The target was a dienelactone hydrolase domain-containing protein from Enterococcus.

Target sequence: MILISTAIVILHEIYGINDFMLDQIKYYEQRGFTVYCPNLLKRASFSYQEAEQAYEYYYAHYSEIKNFTFNYIEKISQLHETVYLLGFSVGGTLAWLCSDELECTGVIACYGSRIRDHLQIMPKFRTLLLFSQEPAFSIEKTVKSLEGKQNTTVRLFTAKHGFLDSYSANYHPETAKAAQQEIICFLNETFE

Starting minibinder sequence: MSRRRRRRERLIELFEELDDLEDEIVEILSELEEDEDDEELKAELERAAKAFENVMEQIRRIS

Predicted complex (target, then binder):
């Protein structure tokens, strides 16, 4: 009765559930995962033209979004034996924040730039951090600080924030393909 | 575009329905931990699990 399939919980960006999220849901559903993508905003999604409003809304509700996310993951972990978190941007940072507090099988965080503010986290389970270049700070310093962190694999790509998103101006097809391959390999790895 | 927007809105609704069902199932499981032989709780669990599977099927069909 409890689902035995592998679950992926997708944690969206500041925009909410948009076309990029729909493509991500479809991608993993087609590959046999049970996919969850909760609406963390509790409102209609923002367009990319509304980035400032989306950022202001997200930040203004951050405590509520974080608490909901933690409770949601805990709930899903009671329903599935195998649960992965897949977060993008601010959702990547949320996935990282969950990695040492919640029971899940693994965490994948894509360009979670604010992970740099939470370097003390010691992930309990396998964690894959995929970083892009970031204009506002030294991503190389963040990557170096994460070297040797338990359960953590870090990959830095020569591409802009959002490079996985084919609806973004920052999309980079070759780098997106390489990063996607890292994610698939991570999901398929067997551990002892 | 209108079709993709309607599909997006429907998926959001379905995930909200799942959230409610998830809450219900977890609560029933917790109650069953304290009273393992409660036949009413077992029947409620079966109904909630069936509803959950139905919502998951709908998500698979439109995603």
């Amino acid at each position: 009765m409890i689902l035995i399939s592998t679950a992926i919980v997708i944690l969206h960006e500041i925009y909410g559930i948009n076309d990029f999220m729909l493509d991500q849901i479809k991608y993993y559903e087609q590959r046999g995962f049970t996919v969850y993508c909760p609406n963390l905003l509790k409102r209609a999604s923002f367009s990319y033209q509304e980035a400032e409003q989306a950022y202001e809304y997200y930040y203004a509700h951050y405590s509520e979004i974080k608490n909901f996310t933690f409770n949601y993951i805990e709930k899903i972990s009671q329903l599935h034996e195998t649960v992965y978190l897949l977060g993008f941007s601010v959702g990547g940072t949320l996935a990282w924040l969950c990695s040492d507090e919640l029971e899940c099988t693994g965490v994948i965080a894509c360009y979670g730039s604010r992970i740099r503010d939470h370097l003390q986290i010691m992930p309990k389970f396998r964690t894959l951090l995929l970083f892009s270049q970031e204009p506002a700070f030294s991503i190389e310093k963040t990557v170096k600080s994460l070297e040797g962190k338990q359960n953590t694999t870090v990959r830095l790509f020569t591409a802009k924030h959002g490079f996985l998103d084919s609806y973004s101006a920052n999309y980079h097809p070759e780098t997106a393909k390489a990063a996607q391959q890292e994610i698939i390999c991570f999901l398929n790895e067997t551990f002892e | 575009m209108s079709r993709r927007r309607r599909r997006r809105e429907r998926l959001i609704e379905l995930f909200e329905e799942l959230d409610d069902l998830e809450d219900e199932i977890v609560e029933i499981l917790s109650e069953l931990e304290e009273d393992e032989d409660d036949e009413e709780l077992k029947a409620e669990l079966e109904r909630a699990a069936k509803a959950f599977e139905n919502v998951m099927e709908q998500i698979r069909r439109i995603s």

All structures and binding effects described here were computed, and none was measured experimentally.

## Variant 1: position 63

The swap was S to V at position 63, the binder's C-terminus, where serine only grazed target I25, K26 and E29. Against the starting design, this variant was predicted to be a far stronger binder, and it became the best design so far. Valine rested against target I25 and K26, probably giving the tail a hydrophobic anchor.

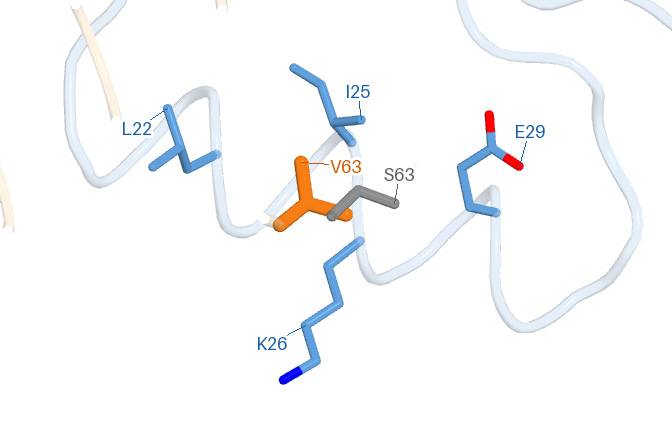
S (gray) to V (orange) at position 63, with target L22, I25, K26 and E29 in blue. Throughout, dashed lines are the polar contacts of just the one model drawn; the discussion ignores those that don't recur across predictions.

## Variant 2: positions 15 and 26

Binder helix 1 received F to I at position 15 and V to Q at position 26. Phenylalanine had contacted target I25, Y36 and C37, and valine target Q78 and L79. Predicted engagement fell sharply, and both swaps were dropped. No reliable bound arrangement emerged, so neither could be blamed individually.

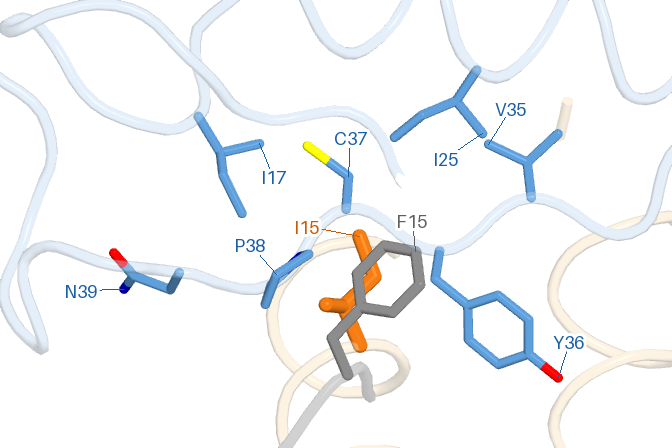
F to I at position 15, near target I25, Y36 and C37.

## Variant 3: position 26

V to A at position 26 shortened the side chain lying against target Q78 and L79. With this swap, the target was expected to be held far more weakly, so valine stayed. Alanine scarcely reached target Q78 and lost L79, suggesting that one methyl group could not cover this patch.

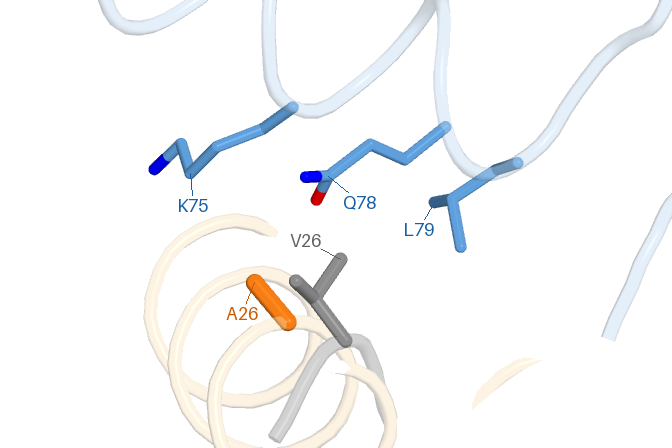
V to A at position 26, beside target K75, Q78 and L79.

## Variant 4: position 22

E to V at position 22 replaced a helix 1 glutamate that touched target Y36, I76 and L79, hydrogen-bonded to Y72 and formed a salt bridge with K75. Modelled binding improved over the best design so far, and the swap was kept. Valine nestled against target K75, I76 and L79, while binder D19 traded its bonds to target K75 for a hydrogen bond to target Y72. Burying a charge among these largely nonpolar groups may have cost more than glutamate's polar bonds repaid.

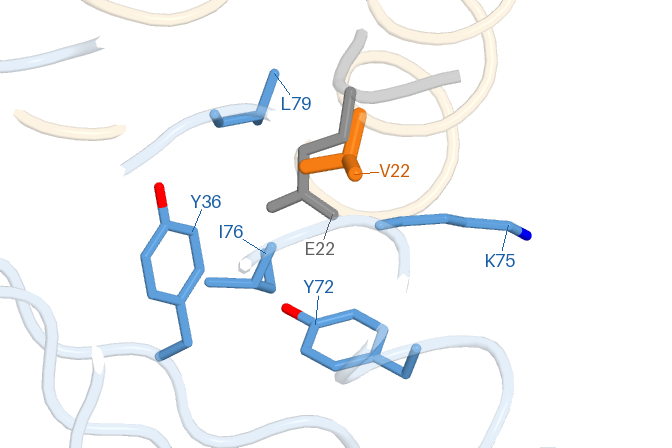
E to V at position 22, among target Y36, Y72, K75, I76 and L79.

## Variant 5: positions 25 and 52

This variant combined I to L at position 25 in helix 1 with F to H at position 52 in helix 2. Isoleucine had touched target M1 and L79, and phenylalanine target L3 and Y36. The prediction was that the pair strengthened binding, and both were carried forward. Leucine met target I2 and L79, while histidine lay against target Y36 and hydrogen-bonded to it. A polar ring plausibly suited that tyrosine, although neither swap was tested alone.

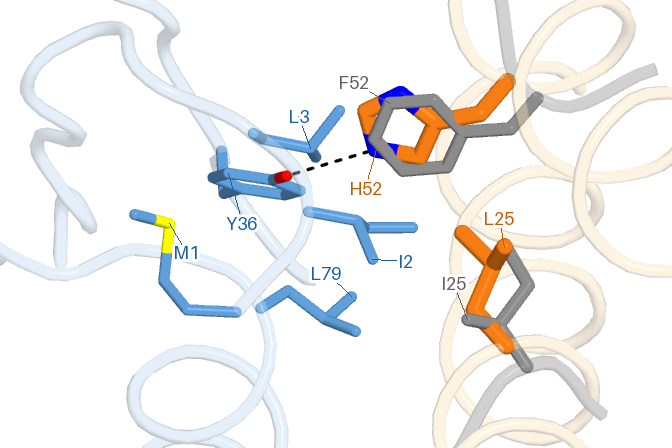
I to L at position 25 and F to H at position 52, with target M1, I2, L3, Y36 and L79.

## Variant 6: position 7

R to N at position 7 replaced a helix 1 arginine leaning on target L22. The variant was predicted to bind about as well as the best design so far and was not kept. Asparagine found no lasting partner, so arginine's contact seemed dispensable.

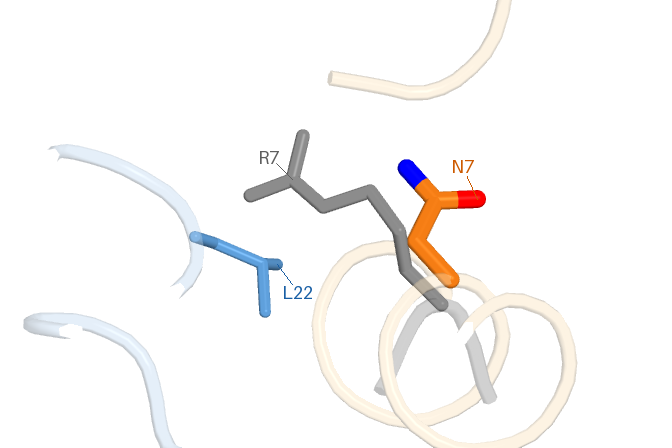
R to N at position 7, near target L22.

## Variant 7: position 59

I to F at position 59 enlarged a helix 2 residue that just brushed target I25. Computed engagement was greatly reduced, and isoleucine stayed. The ring reached target I25 and E29, but binder R7, I12 and D19 lost contacts, including a salt bridge to target K42. The added bulk may have shifted how the other helix sat.

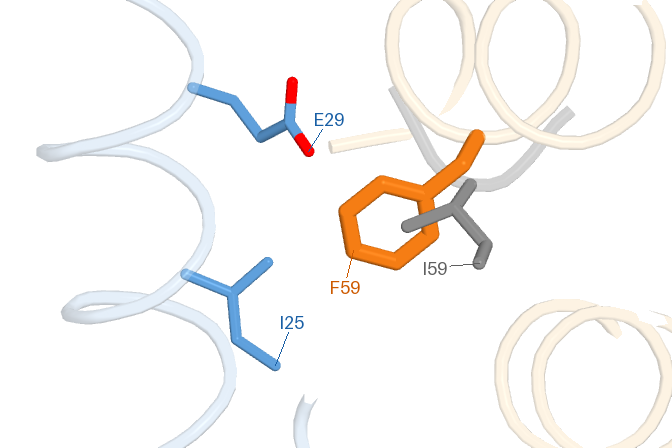
I to F at position 59, beside target I25 and E29.

## Variant 8: position 45

L to K at position 45 put a charge where helix 2 touched target I2. The target was expected to be held about equally tightly, and leucine remained. Lysine preserved the contact, presumably through its hydrocarbon stem.

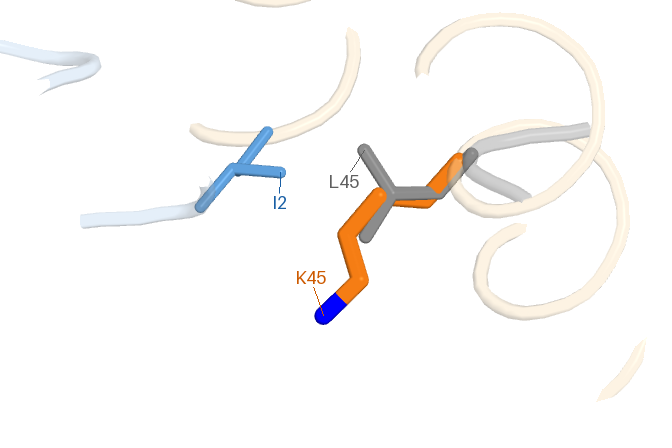
L to K at position 45, beside target I2.

## Variant 9: position 56

M to V at position 56 shortened a helix 2 side chain resting on target T34 and Y36. Modelled binding held steady, and the swap was set aside. Valine only skimmed target E29 and T34, but new contacts elsewhere, including binder V22 with target Y36, may have compensated.

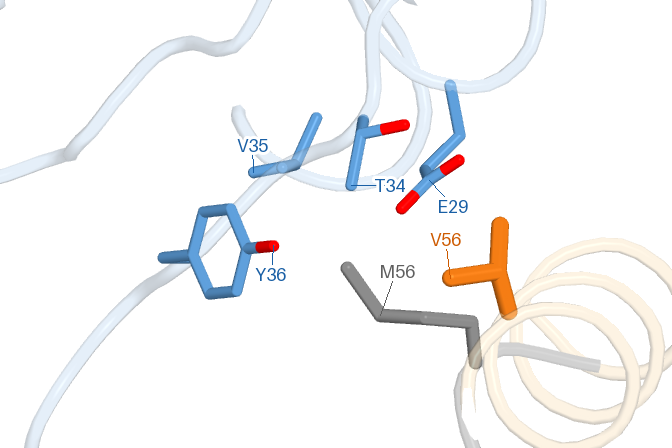
M to V at position 56, near target E29, T34 and Y36.

## Variant 10: position 8

R to Y at position 8 replaced a helix 1 arginine that touched target N18 and L22 and formed a salt bridge with target D19. The prediction was that binding hardly changed, so arginine stayed. Tyrosine kept all three partners, with hydrogen bonds to target D19 apparently standing in for the charge pair.

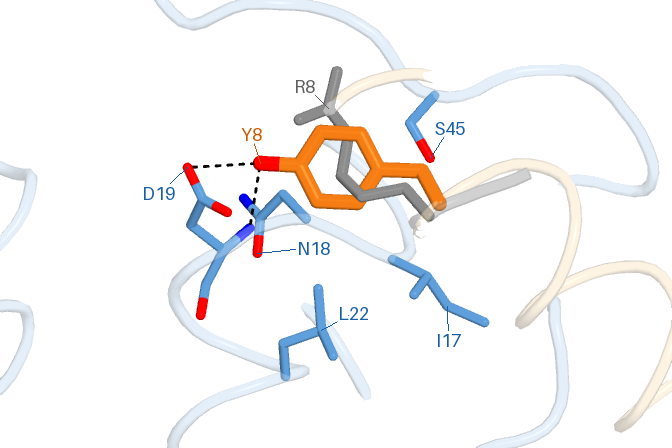
R to Y at position 8, with target N18, D19 and L22.

## Variant 11: position 60

R to Y at position 60 replaced a helix 2 arginine lying against target E29 in a salt bridge. Compared with the best design so far, this was predicted to be the weaker binder, and it was discarded. Tyrosine touched target I25 and E29 and hydrogen-bonded to the backbone of target V35. Those gains probably failed to repay the lost charge pairing.

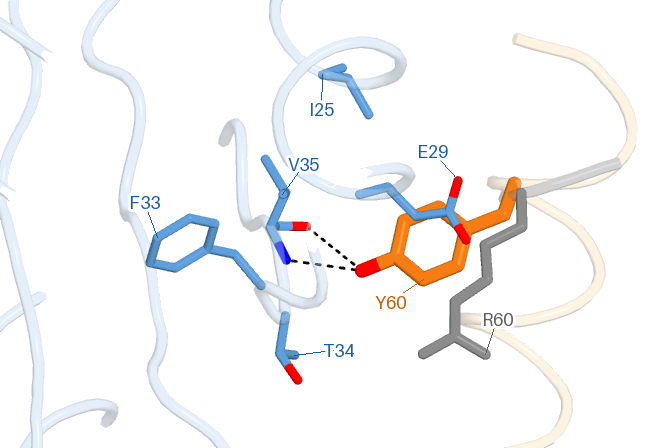
R to Y at position 60, near target I25, E29 and V35.

## Variant 12: positions 26 and 60

V to M at position 26 accompanied R to K at position 60. Valine had contacted target K75, Q78 and L79, while arginine paired with target E29. Predicted engagement was reduced, and neither swap was kept. Methionine retained valine's partners, whereas lysine, though still positive, lost the salt bridge. Either lysine's shorter reach or methionine's size and flexibility could have been responsible.

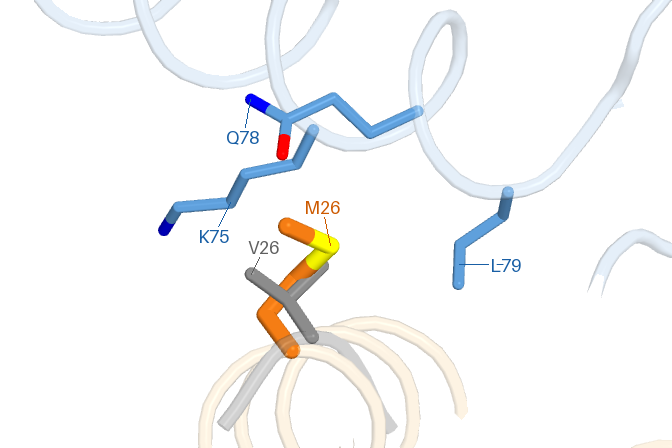
V to M at position 26, beside target K75, Q78 and L79.

## Variant 13: positions 4 and 45

R to Y at position 4 in helix 1 came with L to V at position 45. Arginine had formed a salt bridge with target D19, and leucine had touched target I2. With both swaps, a weaker hold on the target was expected, so they were dropped. Valine kept its contact, but tyrosine hardly reached target D19, and binder D19 lost its bridge to target K42. The missing charge pairs were a plausible cause, though the swaps were not separated.

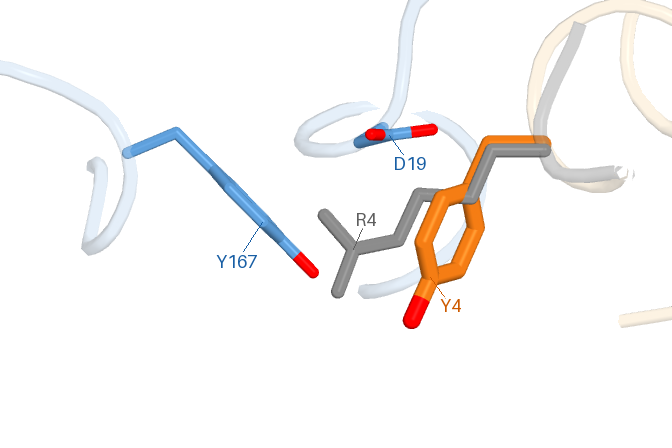
R to Y at position 4, near target D19 and Y167.

## Variant 14: position 23

D to S at position 23 removed a helix 1 charge paired with target K75. Computed binding stayed level with the best design so far, which kept its aspartate. Serine hydrogen-bonded to the same lysine, perhaps an adequate substitute for the salt bridge.

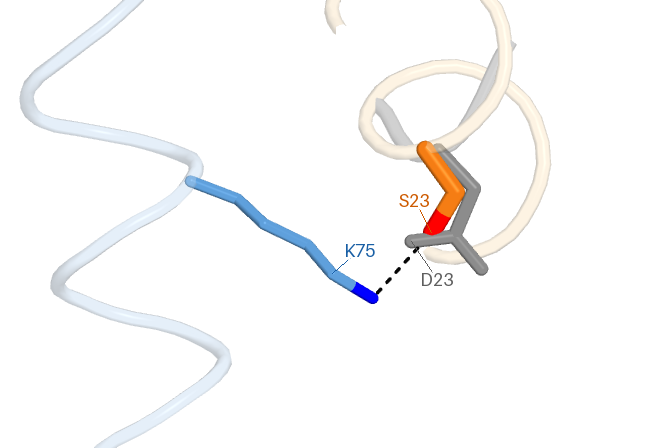
D to S at position 23, beside target K75.

## Variant 15: position 15

F to L at position 15 removed the ring lying against target I25, Y36 and C37. The swap was predicted to leave binding essentially unchanged and was not adopted. Leucine made only glancing contact with target I17 and C37, so the contacts did not explain this tolerance.

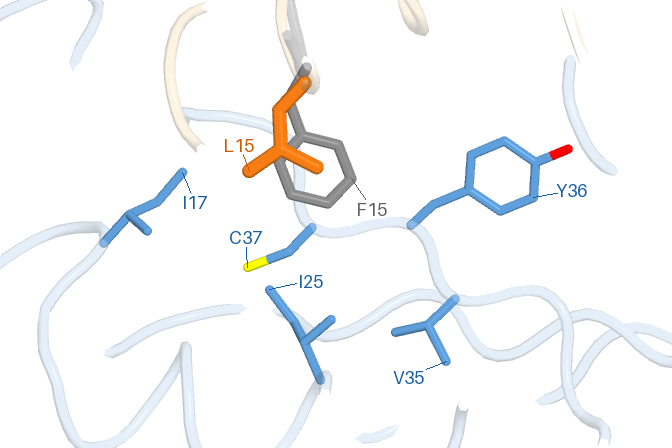
F to L at position 15, among target I17, I25, Y36 and C37.

## Variant 16: positions 11 and 16

Helix 1 received L to V at position 11 and E to D at position 16. Leucine had rested on target L22, and glutamate had grazed target N39. This variant was predicted to bind more strongly than the best design so far and replaced it. Both shorter side chains kept the same contacts, leaving the gain unexplained and attributable only to the pair.

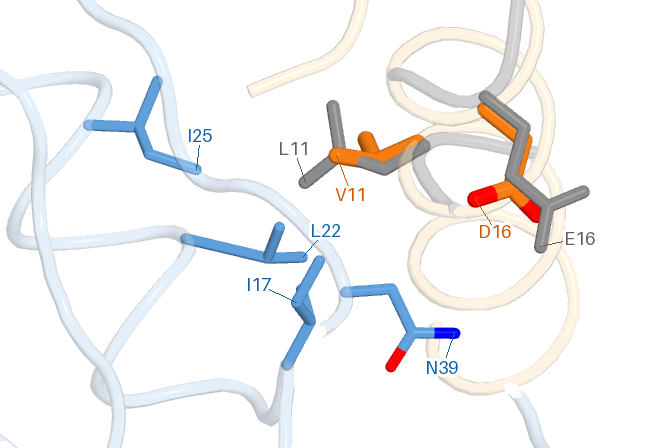
L to V at position 11 and E to D at position 16, near target L22 and N39.

## Variant 17: positions 38 and 56

D to N at position 38 was paired with M to H at position 56. The aspartate, in a binder loop, had no stable target partner, while methionine touched target T34 and Y36. Modelled engagement was comparable, and neither swap was kept. Asparagine also lacked a partner, and histidine kept methionine's contacts, suggesting that this site accepted varied side chains.

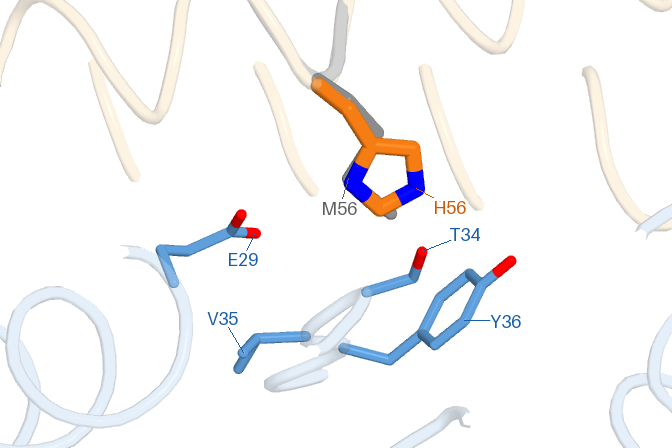
M to H at position 56, beside target T34 and Y36.

## What the predictions favored

The best design overall came from variant 16: MSRRRRRRERVIELFDELDDLVDELVEILSELEEDEDDEELKAELERAAKAHENVMEQIRRIV

It carried V11, D16, V22, L25, H52 and V63, and was predicted to bind far more strongly than the starting design.

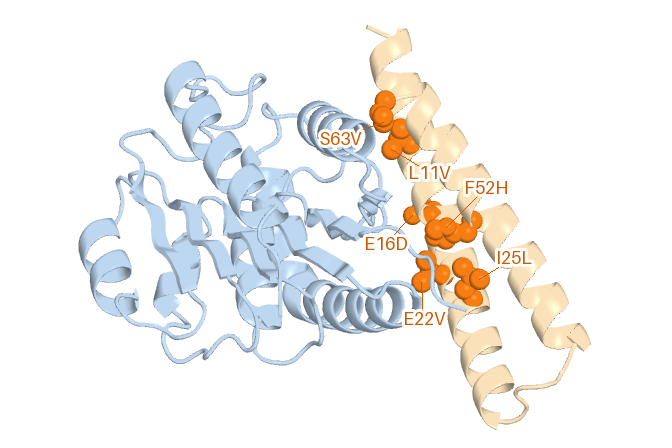
The final complex, with the target pale blue, the binder pale orange and the changed side chains as orange spheres.

The predictions favored compact hydrophobic side chains at two patches: binder V22 and V26 against the target helix bearing K75 and L79, and binder V63 against target L22, I25 and K26. Between them, binder F15, L18, H52 and M56 surrounded target Y36, although positions 15 and 56 tolerated some substitution. Binder L25 with H52, and V11 with D16, were supported only as pairs.

Among the charges, arginine at binder position 60, facing target E29, had the best support. Arginine at position 4, facing target D19, had less certain backing, while neutral hydrogen-bonding side chains sufficed at binder positions 8 and 23. In the binder, the predictions argued against glutamate at 22, shrinking 26 to alanine, placing a bulky phenylalanine at 59 and giving up the salt bridge at 60.